# Fitting a helical minibinder to a YjbH domain-containing protein

A hydrophobic protein surface offers few charges or hydrogen bonds to hold a partner in register, so recognition depends largely on side-chain shape. This site on a YjbH domain-containing protein from Prevotellaceae posed that problem, with strands and loops rich in phenylalanine, leucine and isoleucine.

Target sequence: MKSFTLICCILALSLVNKVEIHAQRLLGTTGLMNIPTADMKPAGTFDGGITFMQKGVTNDVYNFDTGIYYINITPFNFLEFTFRETLLKTQHSVKKTMGYYQQDRSTTFRLRPLAEQPNRWWPSFVIGINDIYSAYGDSFYTGIYGSLTKHIPIGKQGSLAVTTGYFHPFNSGKMYDGFYGGIEYSPFQSQWLNIMADYDSKGFNFGMACRFWKSLNVFCYTQECKGIAAGVSYQHTIKF

Starting binder, 69 residues: MKLSKRKKFLLVFLSLVEAQFGPEGLYRFYRFLVDVLGDRYLSPEEREQFRRVFEEFFGPELREFRRRR

Backbone model:
Amino acid sequence: MKSFTLICCILALSLVNKVEIHAQRLLGTTGLMNIPTADMKPAGTFDGGITFMQKGVTNDVYNFDTGIYYINITPFNFLEFTFRETLLKTQHSVKKTMGYYQQDRSTTFRLRPLAEQPNRWWPSFVIGINDIYSAYGDSFYTGIYGSLTKHIPIGKQGSLAVTTGYFHPFNSGKMYDGFYGGIEYSPFQSQWLNIMADYDSKGFNFGMACRFWKSLNVFCYTQECKGIAAGVSYQHTIKF
Amino acid sequence: MKLSKRKKFLLVFLSLVEAQFGPEGLYRFYRFLVDVLGDRYLSPEEREQFRRVFEEFFGPELREFRRRR
């Protein structure tokens, strides 16, 4: 009796968590390839990962091979913090050798004031501040944005997510500036495969992600076939 | 003493916030969460739990920040 009840509770919790949203993006926040969505991971979720972007992926505004390490934490179901280290491959000013000489430690904050609900018409809404803190002082990514996301069931097992938003940069670099949007198609109920396309205010991105054991995520993206970005992340939710 | 899973998670989170923003930034974040967001998104029990966790582990930093105000 008690073992059966516990098993049913575990299975029920697993089913509730099958629609989990995971960080898959460039900056370690929840989102698509280069755009933030209005999704929010369950409270108590820790997500850590690494990403690499070839210089062609950020092309016209900022063009460096870039490595990123991050920790993403969701303390409440309406609040997300991402702590990120960004490493740029640049030329040493004196030695003229190439290496990862430019580094920045930064933090991004996201707040979801409105959550999508079954049988209600409204989308989720997230407000975020990219790099509200930057140790370097003038992050290429800094700015404020708002995202709207709506999920549409497709058939018995599939799901389509549609996102639109607007980004206002705080710096002259303007890595992102203006309207952005994208779609995510998850053909299977477990969401182990995600196919994505987005416009990040500067260019079009296409990619896919695979999720293993509900925790390990591997992803790969291209921006207009000019370069490749890829990464791996691990997500764990602590049950309260 | 043993801490609940929620307290442990919150301690790690608050430690990261302090590491990034310093004690003053941590205090400002605490006030924003409790005073601005608390009424809408946190139950009274959740606010009190978070307050106790914050004061128990960061109390000396709060007193120093208040003195500098």

All structures and outcomes below were computed, and none was confirmed by experiment.

## Trial 1: R6Y

Arg6, in the binder's first helix, lay against target Phe240. In terms of predicted binding, R6Y was a step backward from the starting design. The variant could not be placed reliably, so any advantage of arginine's charge or flexibility remained a guess.

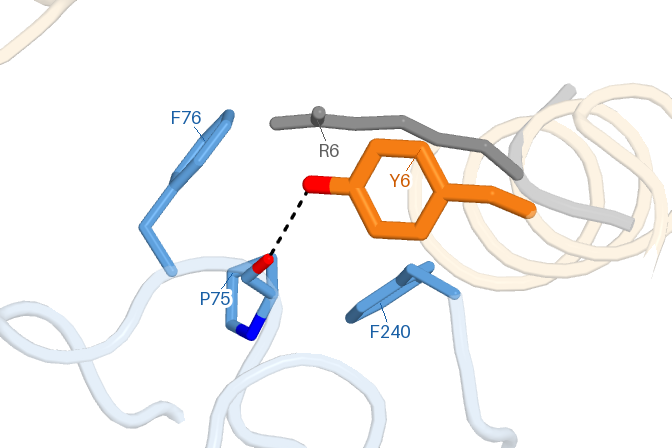
R6Y, with the old side chain in gray, the new one in orange, and target Pro75, Phe76 and Phe240 in blue. Each close-up shows one of several predicted models, with close polar atoms joined by dashes; the discussion ignores those that don't recur across predictions.

## Trial 2: F13E+L33I

Binder Phe13 touched target Ile73, Pro75 and Phe81, while Leu33, in the binder's second helix, met target Phe76 and Phe78. With F13E+L33I swapped in, predicted binding ended up far weaker. No dependable pose emerged. Burying a carboxylate among nonpolar groups was a plausible cost, although the two replacements were not separated.

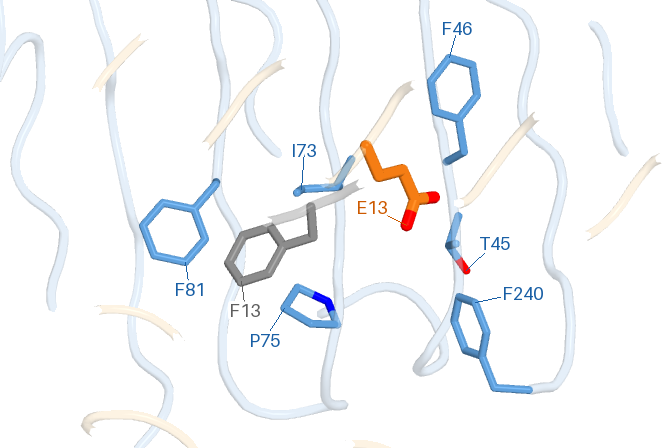
F13E near target Thr45, Phe46, Ile73, Pro75, Phe81 and Phe240.

## Trial 3: F13M

F13M exchanged the ring facing target Ile73, Pro75 and Phe81 for a flexible, nonpolar chain. It was predicted to be highly detrimental to binding. The binder's placement was again uncertain, suggesting that hydrophobicity alone could not substitute for a flat aromatic ring.

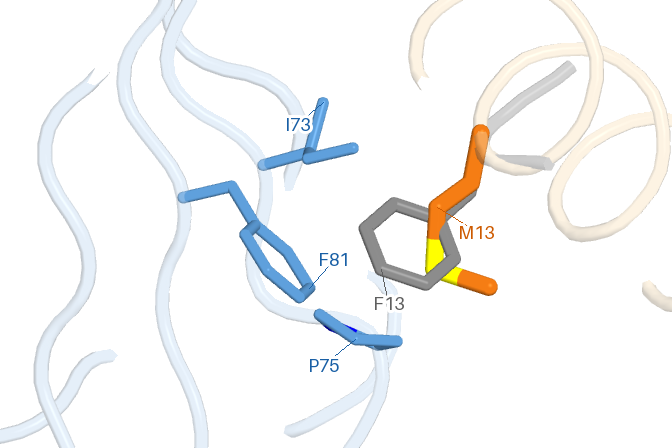
F13M beside target Ile73, Pro75 and Phe81.

## Trial 4: F9W+F29Q

Binder Phe9 nestled among target Gly44, Thr45, Ile73, Thr74, Pro75, Ile238 and Phe240, and binder Phe29 touched target Leu79 and Phe81. For modelled binding, F9W+F29Q was a setback. The resulting pose was unreliable. The larger indole may have crowded its site, or the amide may have suited its oily surroundings poorly.

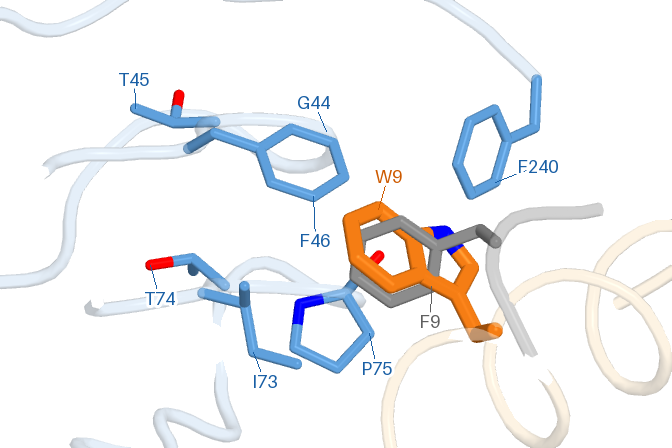
F9W among target residues including Gly44, Phe46, Ile73, Pro75 and Phe240.

## Trial 5: R6F+F13I

This pair replaced the arginine beside target Phe240 and the ring against target Ile73, Pro75 and Phe81. The binder came out far weaker in the prediction. It found no well-defined position. Branched isoleucine probably mimicked the ring poorly, though losing Arg6 could also have contributed.

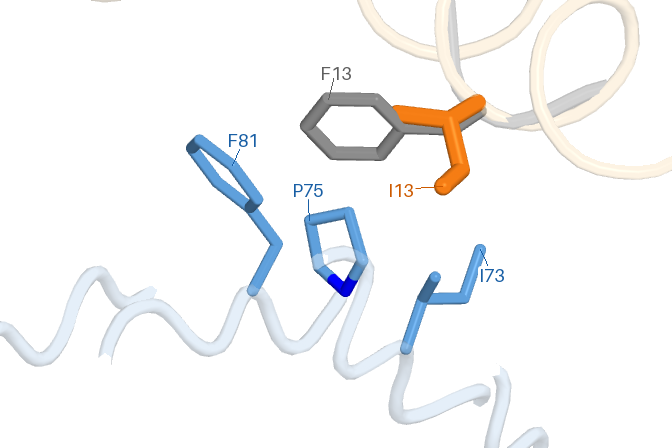
F13I facing target Ile73, Pro75 and Phe81.

## Trial 6: L42M+F50L

Leu42, in a binder loop, touched target Phe76 and Phe78, and Phe50, in the binder's third helix, also met Phe76. L42M+F50L was predicted to be highly beneficial for binding, and it replaced the start as the best design so far.

Met42 kept both contacts, whereas Leu50 only grazed Phe76. Binder Glu46 now reached Phe76 as binder Leu33 left it, and binder Leu37 gained Phe78. A more flexible chain and a smaller neighbor may together have let the binder settle around these target rings.

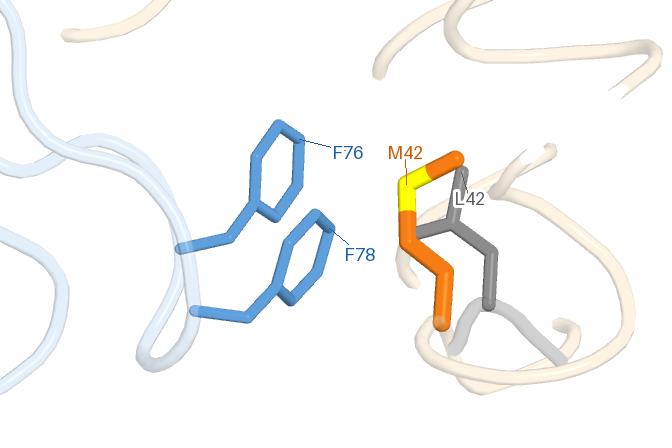
L42M beside target Phe76 and Phe78.

## Trial 7: Q20H+L26A

Binder Gln20 rested on target Phe83 and Tyr133 and hydrogen-bonded to Thr107, while binder Leu26 had no lasting target contact. In computed binding, Q20H+L26A was a step down from the best design so far.

His20 preserved those interactions and added target Arg105, and binder Phe21 gained target Ile132. The contacts therefore did not explain the loss. Shortening Leu26 might have loosened the binder's own core.

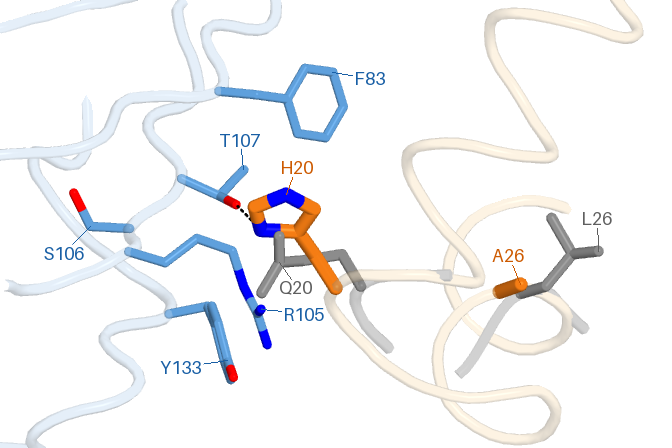
Q20H+L26A with target Phe83, Arg105, Ser106, Thr107 and Tyr133.

## Trial 8: F29L

Phe29, in the binder's second helix, leaned on target Leu79 and Phe81. Swapping in F29L gave a stronger predicted binder, and the replacement was carried forward.

Leu29 met target Phe109 instead, as now did binder Phe13 and Phe21, and Phe21 also reached target Ile132. The smaller side chain apparently let a hydrophobic cluster close around Phe109, outweighing a lost hydrogen bond from binder Gln20 to target Thr107.

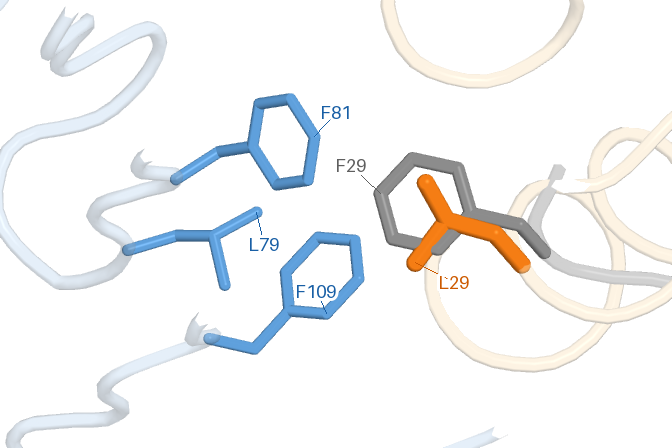
F29L with target Leu79, Phe81 and Phe109.

## Trial 9: K5Y+F9L

Binder Lys5 touched target Ile238, and binder Phe9 covered the patch around target Gly44, Pro75 and Phe240. Relative to the best design so far, K5Y+F9L was expected to harm binding severely. No trustworthy pose resulted. Either replacement could have unseated this end of the first helix.

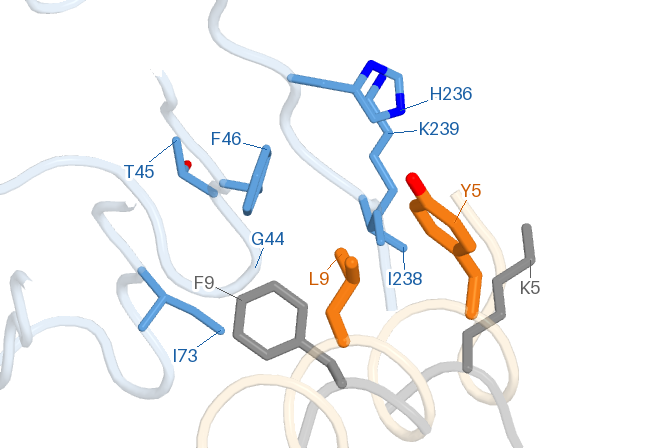
K5Y+F9L laid onto the earlier design's pose, near target residues including Gly44, Phe46, Ile73 and Ile238.

## Trial 10: G59A

Gly59, in the binder's third helix, made no consistent contact with the target. In terms of predicted binding, G59A was neither a gain nor a loss, and it was not kept. Binder Leu16 picked up target Ile73, but Ala59 stayed away from the interface, where an added methyl group probably mattered little.

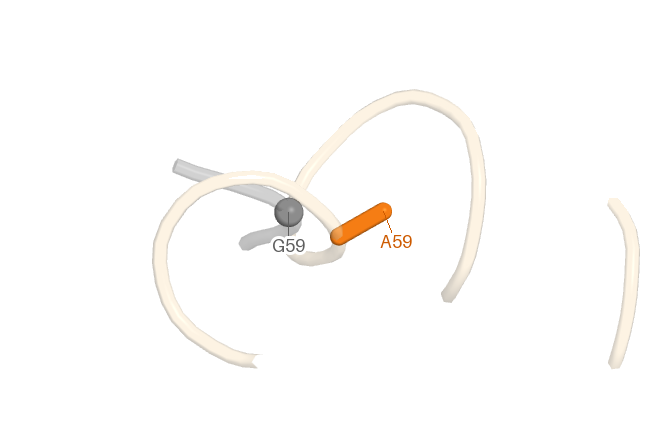
G59A, with no target residue near enough to be drawn.

## Trial 11: F9M

F9M replaced the ring lying against target Gly44, Thr45, Ile73, Thr74, Pro75 and Phe240. The modelled variant ended up binding much like the best design so far and was not adopted. Met9 retained Gly44, Pro75 and Phe240 and added target Phe46. Its flexible chain seemed to make up for lost contacts by reaching another ring.

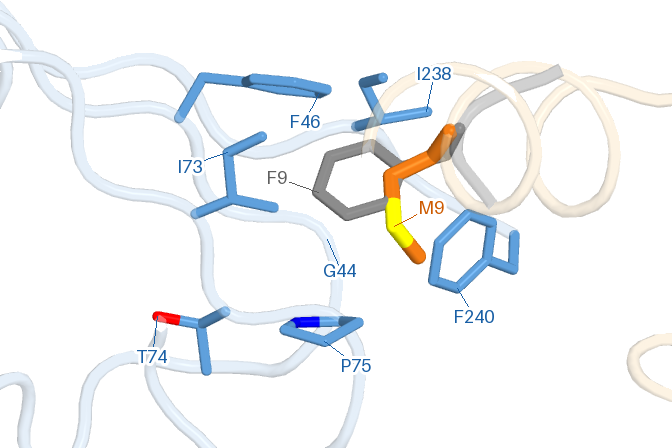
F9M among target residues including Gly44, Phe46, Pro75 and Phe240.

## Trial 12: L33M

By this stage, binder Leu33 rested against target Leu79. L33M was predicted to be unfavorable for binding. Met33 still touched Leu79, but binder Phe13 lost target Phe109, hinting that the longer chain disturbed the neighboring cluster.

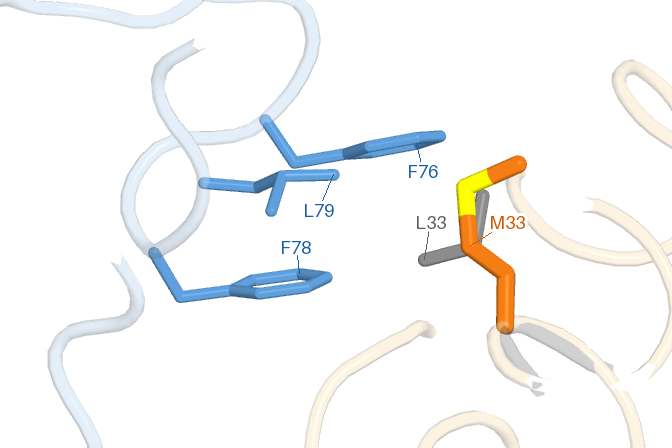
L33M near target Phe76, Phe78 and Leu79.

## Trial 13: L14F

Leu14, in the binder's first helix, had no persistent target partner. For computed binding, L14F was a step backward.

Phe14 found no partner either. Binder Lys2 and Leu50 gained target Phe240 and Phe76, respectively, while binder Leu10, Phe13 and Leu33 lost target Phe76, Phe109 and Leu79. The extra bulk may have shifted the helices against one another.

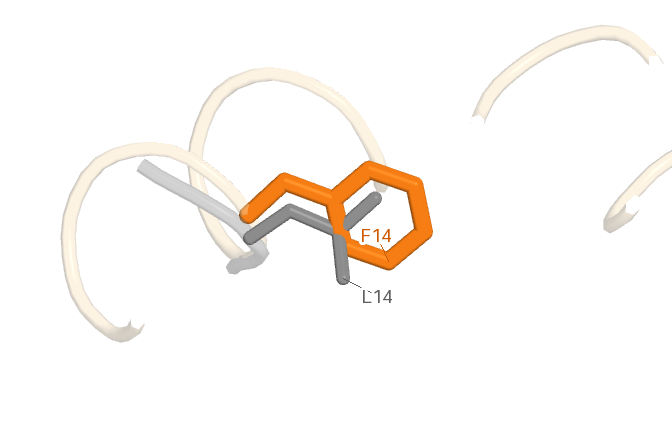
L14F, with no target residue within drawing distance.

## Trial 14: Y41N

Tyr41, in the binder's loop, lay against target Phe78 and Pro113 and hydrogen-bonded to the Pro113 backbone. With Y41N in place, predicted binding was far weaker.

Asn41 kept only Phe78, probably being too short to bridge the two target loops. Farther away, binder Phe13 and Phe21 lost target Phe109, and binder Gln20 lost target Thr107.

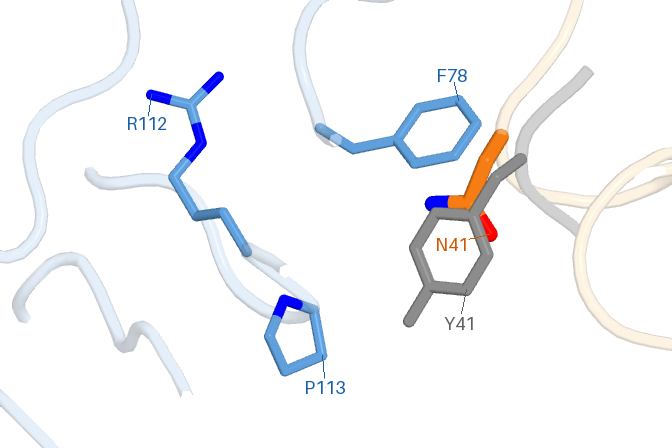
Y41N beside target Phe78, Arg112 and Pro113.

## Trial 15: L33I

L33I, now tried alone, moved the branch point of the side chain touching target Leu79. It was predicted to be detrimental to binding.

Ile33 kept Leu79, and binder Leu16 and Leu29 gained target Ile73 and Phe81. However, binder Phe13 and Phe21 parted from target Phe109, and binder Gln20 from target Thr107. As with methionine, a change of shape here seemed to unsettle packing elsewhere.

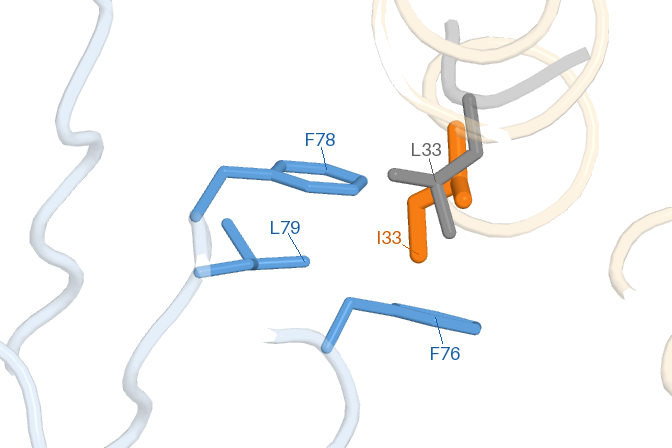
L33I near target Phe76, Phe78 and Leu79.

## Trial 16: K7Q+F9M

Binder Lys7 had no regular target contact, while binder Phe9 occupied the patch around target Gly44, Pro75 and Phe240. In terms of predicted binding, K7Q+F9M improved on the best design so far, and both replacements were kept.

Met9 touched target Phe46, Pro75 and Phe240, Gln7 stayed off the interface, and binder Leu33 lost target Leu79. Because F9M alone had been neutral, the gain probably required K7Q, by itself or together with Met9. The contacts did not reveal why.

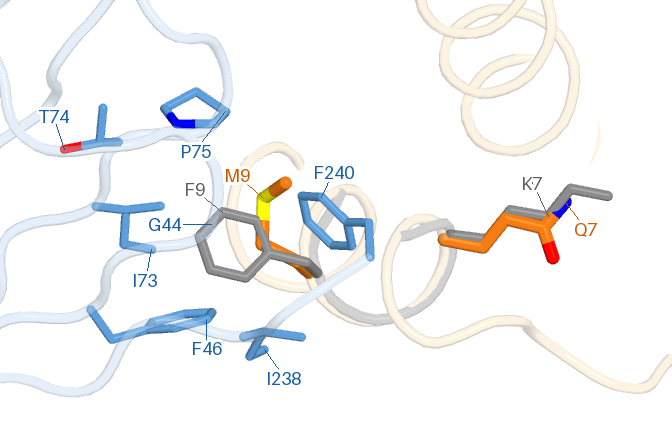
K7Q+F9M with target residues including Phe46, Pro75, Ile238 and Phe240.

## What the predictions favored

The best design overall carried K7Q+F9M+F29L+L42M+F50L. Its interface was modelled with confidence, and its predicted binding was far better than that of the start.

Final sequence: MKLSKRQKMLLVFLSLVEAQFGPEGLYRLYRFLVDVLGDRYMSPEEREQLRRVFEEFFGPELREFRRRR

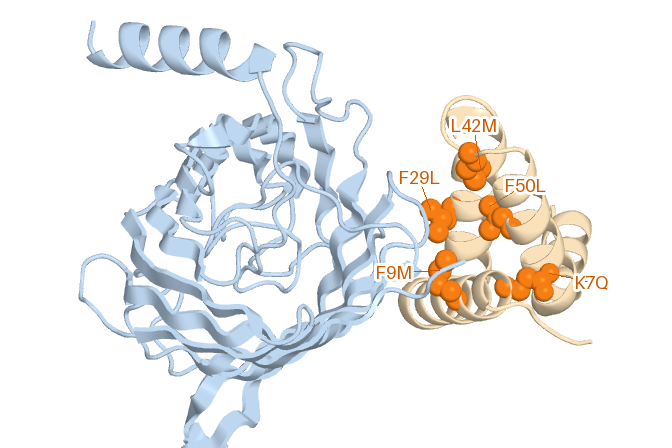
The final complex, with the target in pale blue, the binder in pale orange, and side chains that differ from the start as orange spheres.

The predictions favored two aromatic anchors on the binder: Phe13 against target Ile73, Pro75, Phe81 and Phe109, and Tyr41 bridging target Phe78 and Pro113 with a backbone hydrogen bond. They preferred leucine to phenylalanine at binder position 29, where it joined Phe13 and Phe21 around target Phe109. Near target Phe76 and Phe78, they favored flexible Met42 paired with the smaller Leu50. Binder position 9 accepted phenylalanine or methionine, the latter doing best alongside Gln7, while positions 6 and 33 fared best with their original arginine and leucine.

The changes to avoid, by these predictions, were removing either anchor ring, reshaping Leu33, and adding bulk at binder position 14. Even on this oily surface, one hydrophobic side chain often could not stand in for another.